Minibinder design against a DUF1801 domain-containing protein

The target was a DUF1801 domain-containing protein from Weeksellaceae.

Target sequence: MSTITTQQVSQLQTICSGKFRDREERLEAISEMVGFHIESIKDLSEMQAGELIYFFNTGKPIDHSAWGFFDKRNSQHKTVLSLCHTLGWVQEDKPQFVDLHRLGGFLKSDKSPVKMPLKDMSRVQVSKLIYVLQNITNSKFK

Starting minibinder sequence: MTKEELVKEAEEVLKEAKKYPNLAKRFRALEKIYQEVKNNENPSYEEKERLKRLIRIDRLYLRAVQ

Structure prediction before any mutation:
Amino acid sequence: MSTITTQQVSQLQTICSGKFRDREERLEAISEMVGFHIESIKDLSEMQAGELIYFFNTGKPIDHSAWGFFDKRNSQHKTVLSLCHTLGWVQEDKPQFVDLHRLGGFLKSDKSPVKMPLKDMSRVQVSKLIYVLQNITNSKFK
Amino acid sequence: MTKEELVKEAEEVLKEAKKYPNLAKRFRALEKIYQEVKNNENPSYEEKERLKRLIRIDRLYLRAVQ
């Protein structure tokens, strides 16, 4: 597991110190940008932190949606999307569609059992993803 | 917040967002939901809360890129 480095933590703290009013606002903004809820900068992976620092330095927005691209003919992919709908990972202006940035952000996070684009996963790997997403939905909706 | 207050705040955010055309995709949802609320004589609580959430999120994005 590649966690955020001490250098990346320092860089993000420096970058964010002049942009947000407090810790809560900073974490809310970062969670939105990376597509996945965090409660500490230390929850970011090394990859996520690198992408975030690149965004702050260049202004190019983070877009994880490519990791969420799916095959409409794949029944397992449809199951993943159904679980995303249940979790509320939907586009704000088009809630009938899954927010692929949110799914992609999850896939890049430490909570994902398989850290690769959905279209690249084997049937076994997608089954592991489905199991984890199902558990998250069950925990949320007991 | 009243419909009128939300519409005014959304317009302020969208005006600032025009300075960042490279982020237009990011602000598209706010524009759409703003128009829907503005054009509805009596928007529901849920519709107003959705607009309020988008205003907050997009303000944070603008602060991130300024």

All structures and outcomes described here were computed predictions, not measurements.

Trial 1. Following I57K, predicted binding to the target was essentially unaltered. Ile57, in helix 3 of the binder, lay against target Glu32. Lysine kept that contact and added a salt bridge, but binder Arg26 lost its own bridge to the same glutamate. One charge pair apparently replaced another for no net benefit, and the starting design remained the parent sequence.

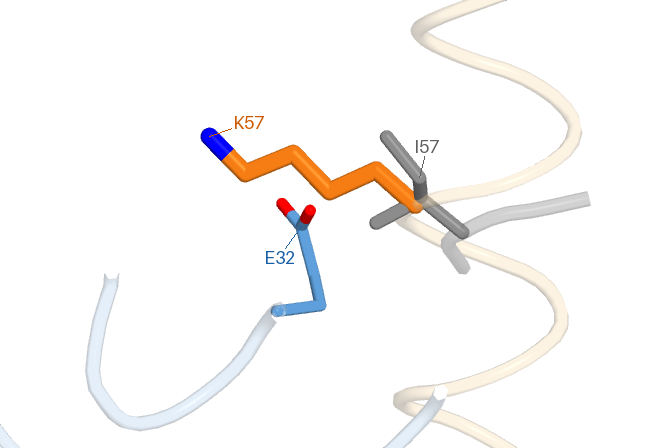
I57K beside target Glu32, with the old side chain in gray, the new one in orange and the target residue in blue. Throughout, dashed lines are the polar contacts of just the one model drawn; the text follows the consensus of the predictions, so the two can differ.

Trial 2. R50G, in helix 3 of the binder, was predicted to disfavor binding. Arg50 only grazed target Glu92, yet the glycine variant could not be placed on the target with confidence. So marginal a contact hardly explained the result, and glycine's tendency to loosen a helix may have mattered more. Arg50 was retained.

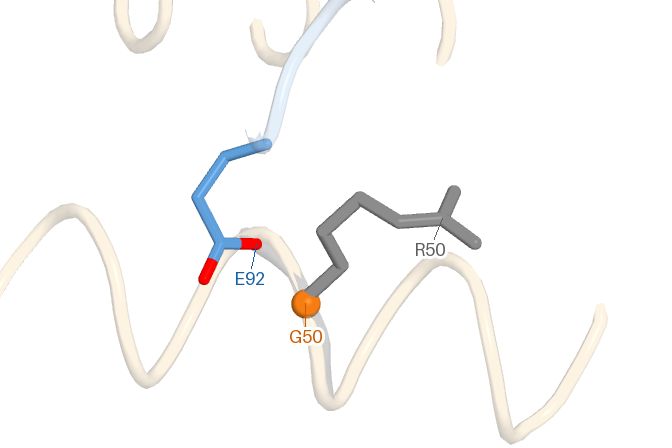
R50G superimposed on the parent's pose, with target Glu92.

Trial 3. Under Y61I, modelled affinity for the target went down. Tyr61, in binder helix 3, had rested against target Met33 and Phe55, whereas isoleucine gave no reliable bound arrangement. Although hydrophobic, isoleucine is shorter and lacks a flat ring, so it probably covered this nonpolar patch less well. The change was dropped.

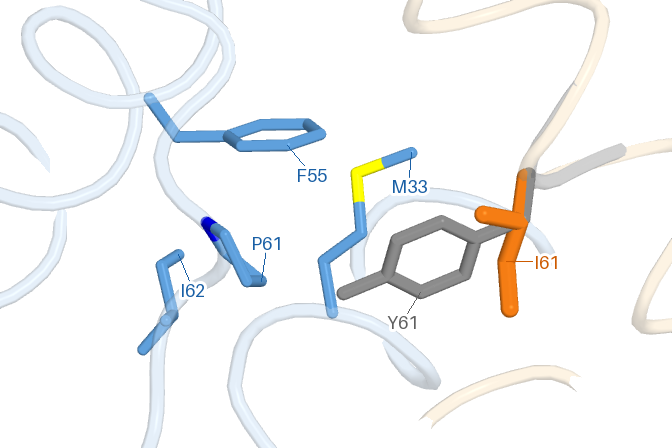
Y61I overlaid on the parent's pose, with target Met33, Phe55, Pro61 and Ile62.

Trial 4. Scoring R26Q suggested better predicted binding. Arg26, in binder helix 2, had leaned on target Glu32 and formed a salt bridge with it. Glutamine made no lasting contact with the target, while binder Arg56 gained a salt bridge to target Glu25. The original bridge was evidently dispensable, and removing the long arginine may have let helix 3 settle more favorably. R26Q entered the parent sequence.

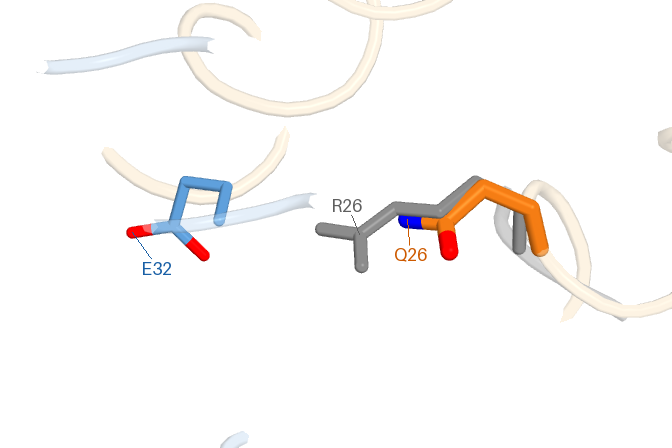
R26Q shown with target Glu32.

Trial 5. The computed result for V13T was tighter binding. Neither valine nor threonine at this position in binder helix 1 touched the target consistently. Elsewhere, binder Tyr61 gained a hydrogen bond to the backbone of target Glu32. A small adjustment among the binder's helices could have been responsible, but no direct contact accounted for the improvement. V13T was carried forward alongside R26Q.

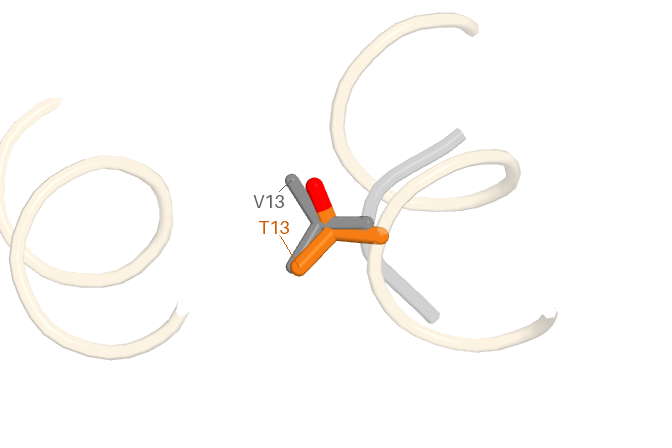
V13T, with no target residue near enough to be drawn.

Trial 6. Following I33M, predicted binding was enhanced. In binder helix 2, methionine lay against target Asp93, as isoleucine had. Binder Arg53 gained close contact with target Glu92, and binder Leu60 lost a contact with target Phe20. The longer, more flexible methionine may have fitted better against the target loop carrying Glu92 and Asp93. The parent sequence became R26Q/V13T/I33M.

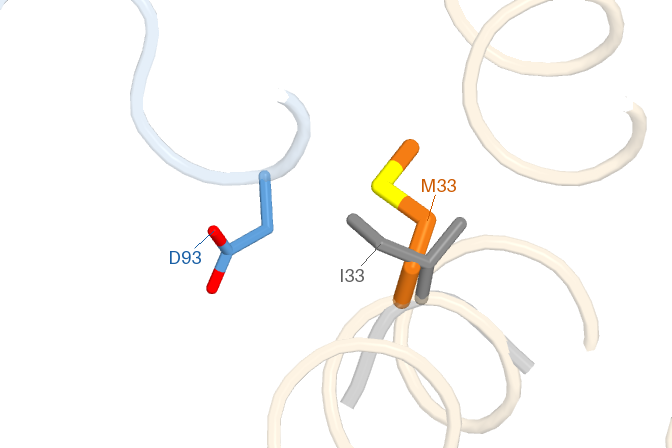
I33M next to target Asp93.

Trial 7. R56F, within the binding region of the binder, disfavored binding in the prediction. Arg56 of helix 3 had formed a salt bridge with target Glu28, although it also sat near the positive target Arg21. Phenylalanine touched Glu28 but could not pair with its charge. Binder Leu60 traded its contact with target Glu28 for one with target Phe20, and binder Ala29 came away from target Asp93. The bridge seemed to be worth more than relief from the nearby like charge, and Arg56 stayed.

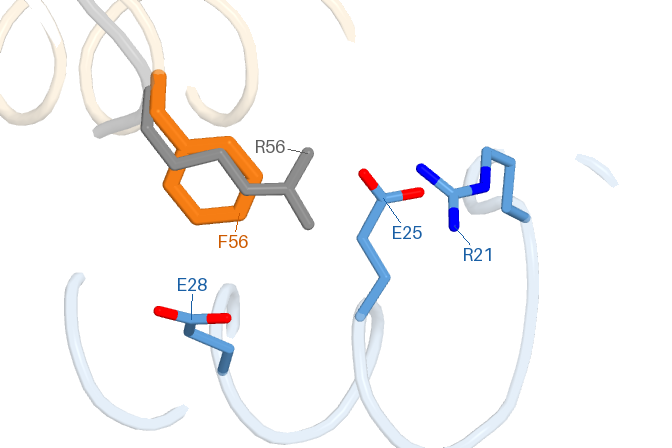
R56F among target Arg21, Glu25 and Glu28.

Trial 8. Under I57L, expected affinity went down sharply. Binder Ile57 had sat against target Glu32, but the leucine variant had no well-defined position on the target. The two side chains have the same size and differ in where they branch, which suggested that this site depended on shape and that hydrophobicity alone was insufficient. The parent sequence kept isoleucine.

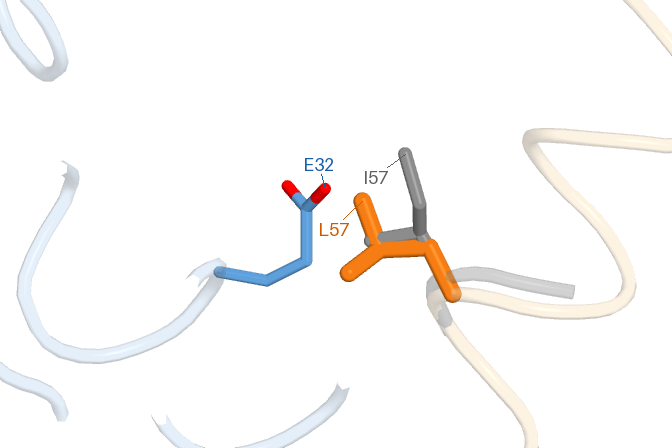
I57L shown with target Glu32.

Trial 9. Scoring I57P pointed to far poorer predicted binding. Where binder Ile57 had met target Glu32, proline left no trustworthy complex to inspect. Proline lacks the backbone amide hydrogen that helical hydrogen bonding requires, so it probably distorted helix 3, which carried much of the interface, besides removing the isoleucine side chain. The change was discarded.

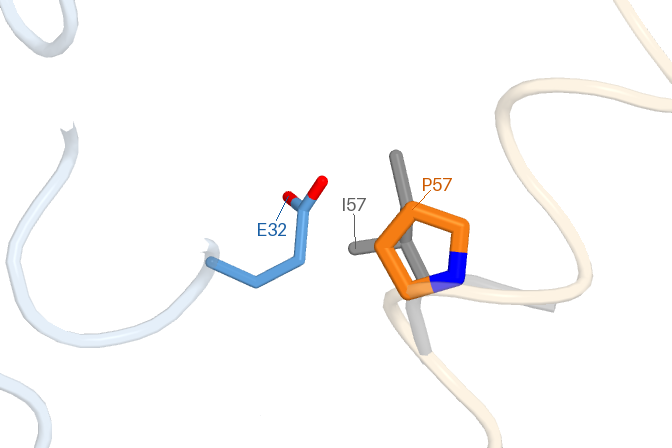
I57P beside target Glu32.

Trial 10. Much weaker binding was computed for R63G. Arg63, near the end of binder helix 3, had lain against target Phe20 and formed a salt bridge with target Glu25, despite the like charge of target Arg21 nearby. With glycine, the binder's placement became uncertain. Glycine can supply neither the packing nor the charge, and it may also have frayed the helix end. Arg63 was kept.

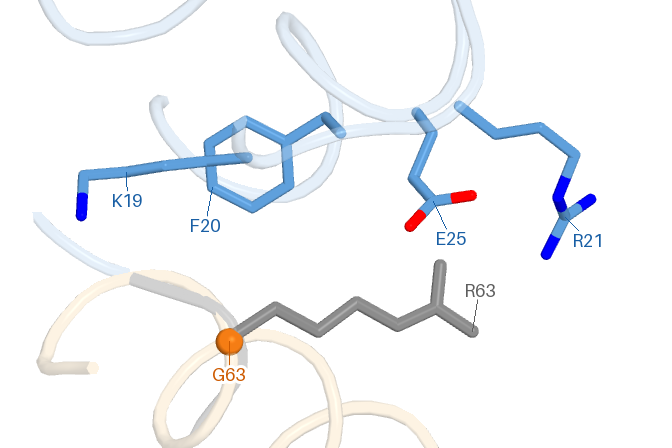
R63G superimposed on the parent's pose, with target Lys19, Phe20, Arg21 and Glu25.

Trial 11. Following M33D, modelled binding was reduced. Binder Met33 had touched target Asp93, whereas aspartate held no persistent contact. Binder Ala29 also lost target Asp93 and binder Leu54 lost target Glu92, although binder Leu60 regained target Phe20. A negative side chain facing this acidic loop was probably repelled, loosening the neighboring contacts too. Methionine remained in the parent sequence.

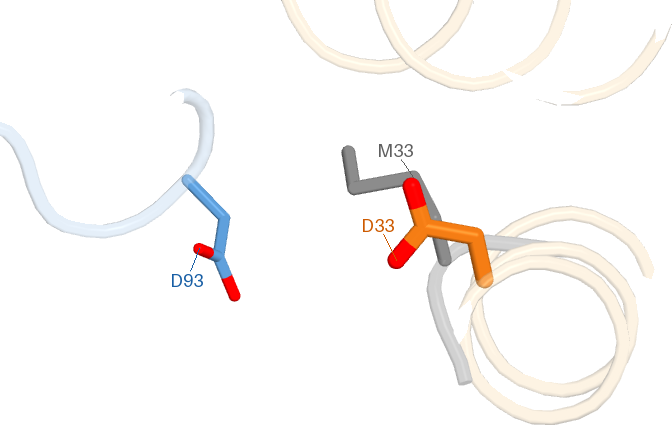
M33D shown with target Asp93.

Trial 12. L60A, on the binding face of binder helix 3, was predicted to disfavor binding strongly. Leu60 had nestled against Glu25, Glu28 and Ala29 of a target helix, and the alanine variant found no convincing way to dock. Leucine can cover the nonpolar stems of glutamates as well as a small residue beside them, and a lone methyl group presumably left that space unfilled. The change was not adopted.

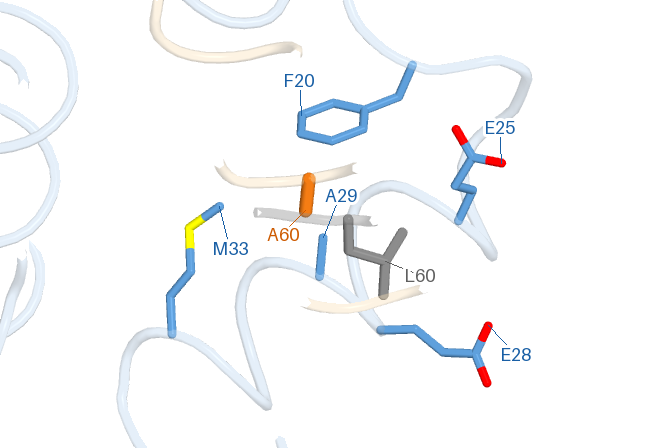
L60A with target Phe20, Glu25, Glu28, Ala29 and Met33.

Trial 13. Under L23F, predicted affinity fell steeply. Leu23, in a binder loop, had contacted target Phe55 and Pro61. Phenylalanine kept both and also reached target Gly59, so the contacts alone did not explain the loss. The larger, rigid ring may have crowded the site or strained the binder loop. Leu23 was retained.

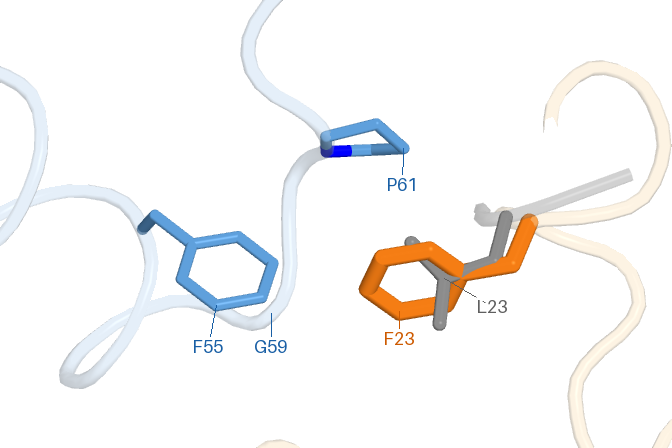
L23F beside target Phe55, Gly59 and Pro61.

Trial 14. Scoring I57K, this time on the R26Q/V13T/I33M parent sequence, suggested poorer predicted binding. Lysine lay against target Glu32 as isoleucine had, but formed no salt bridge, and binder Leu23 lost contact with target Phe55. The same change had been neutral in trial 1, where the bridge did form. Flexible lysine could apparently occupy the site, but perhaps needed that charge pair to match isoleucine. Ile57 stayed.

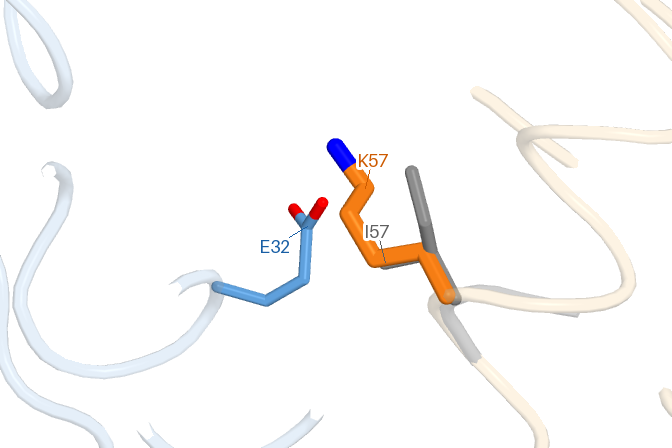
I57K next to target Glu32.

Trial 15. The computed result for K8R was roughly unaltered binding. Neither side chain at this position in binder helix 1 made sustained contact with the target. Exchanging one positive residue for another outside the interface probably changed little that the target could sense, and the parent sequence kept Lys8.

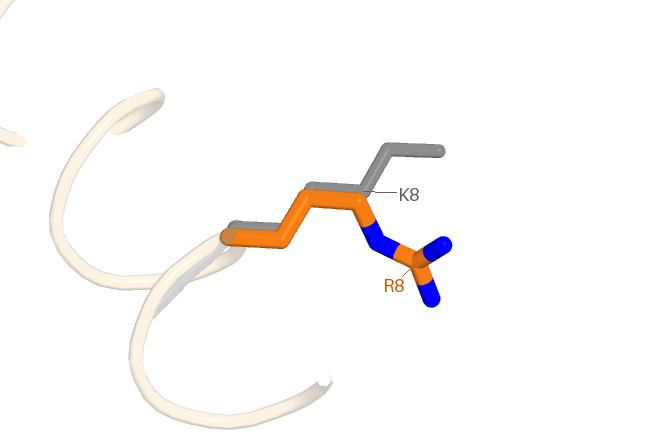
K8R, with no target residue close enough to appear.

Trial 16. Following Y61D, predicted binding was greatly reduced. Binder Tyr61 had covered target Met33 and Phe55, and aspartate yielded no dependable model of the complex. Burying a short, charged side chain against those nonpolar residues would be costly, and nearby target Glu32 may have added repulsion. Together with Y61I, this suggested that the site preferred a large aromatic residue. The change was rejected.

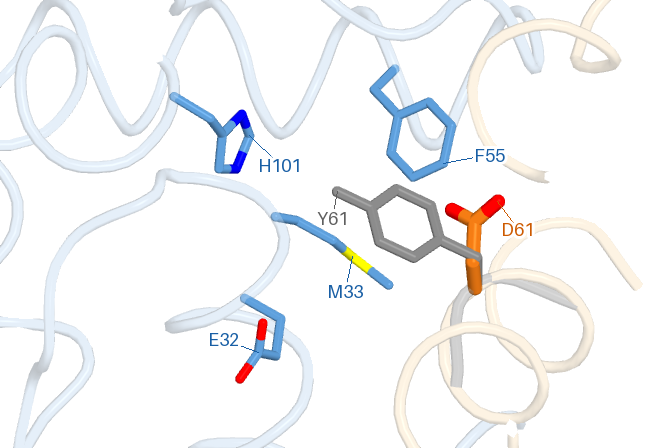
Y61D overlaid on the parent's pose, with target Glu32, Met33, Phe55 and His101.

The best design was V13T/R26Q/I33M. It was predicted to bind far better than the starting design, and its interface was modelled with confidence.

Final sequence: MTKEELVKEAEETLKEAKKYPNLAKQFRALEKMYQEVKNNENPSYEEKERLKRLIRIDRLYLRAVQ

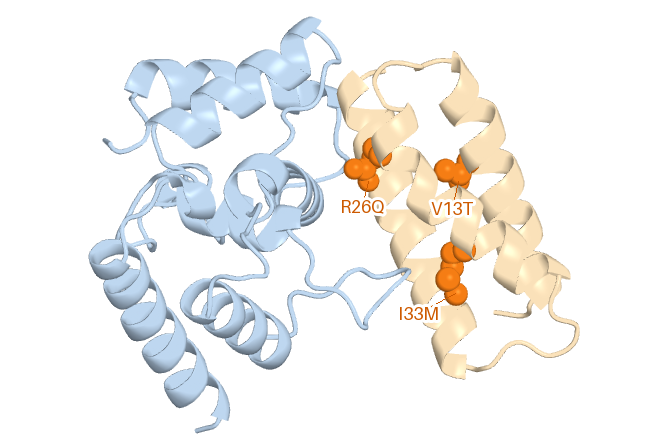
The whole final complex, with the target in pale blue, the binder in pale orange and the side chains changed by V13T/R26Q/I33M as orange spheres.

Overall, the predictions favored a binder whose helix 3 combined closely fitting nonpolar side chains with positive charges facing the target's glutamates. On the binder, that meant isoleucine at 57 against target Glu32, leucine at 60 against target Glu25, Glu28 and Ala29, and aromatic tyrosine at 61 against target Met33 and Phe55. Binder Arg56 and Arg63 supplied salt bridges to target Glu28 and Glu25, respectively. Binder Ala64 and Val65 also met the patch around target Phe55, and binder Lys25 and Arg53 paired with target Asp63 and Glu92, although these positions were never varied.

Outside helix 3, the predictions preferred methionine at binder position 33 against the acidic target loop, leucine at 23, neutral glutamine over arginine at 26 and, for unclear reasons, threonine at 13. An added contact or salt bridge did not by itself make a better design. The binder changes they disfavored were aspartate at 33 or 61, phenylalanine at 23 or 56, smaller side chains at 60 or 61, glycine or proline in helix 3, and lysine or even the closely similar leucine in place of Ile57.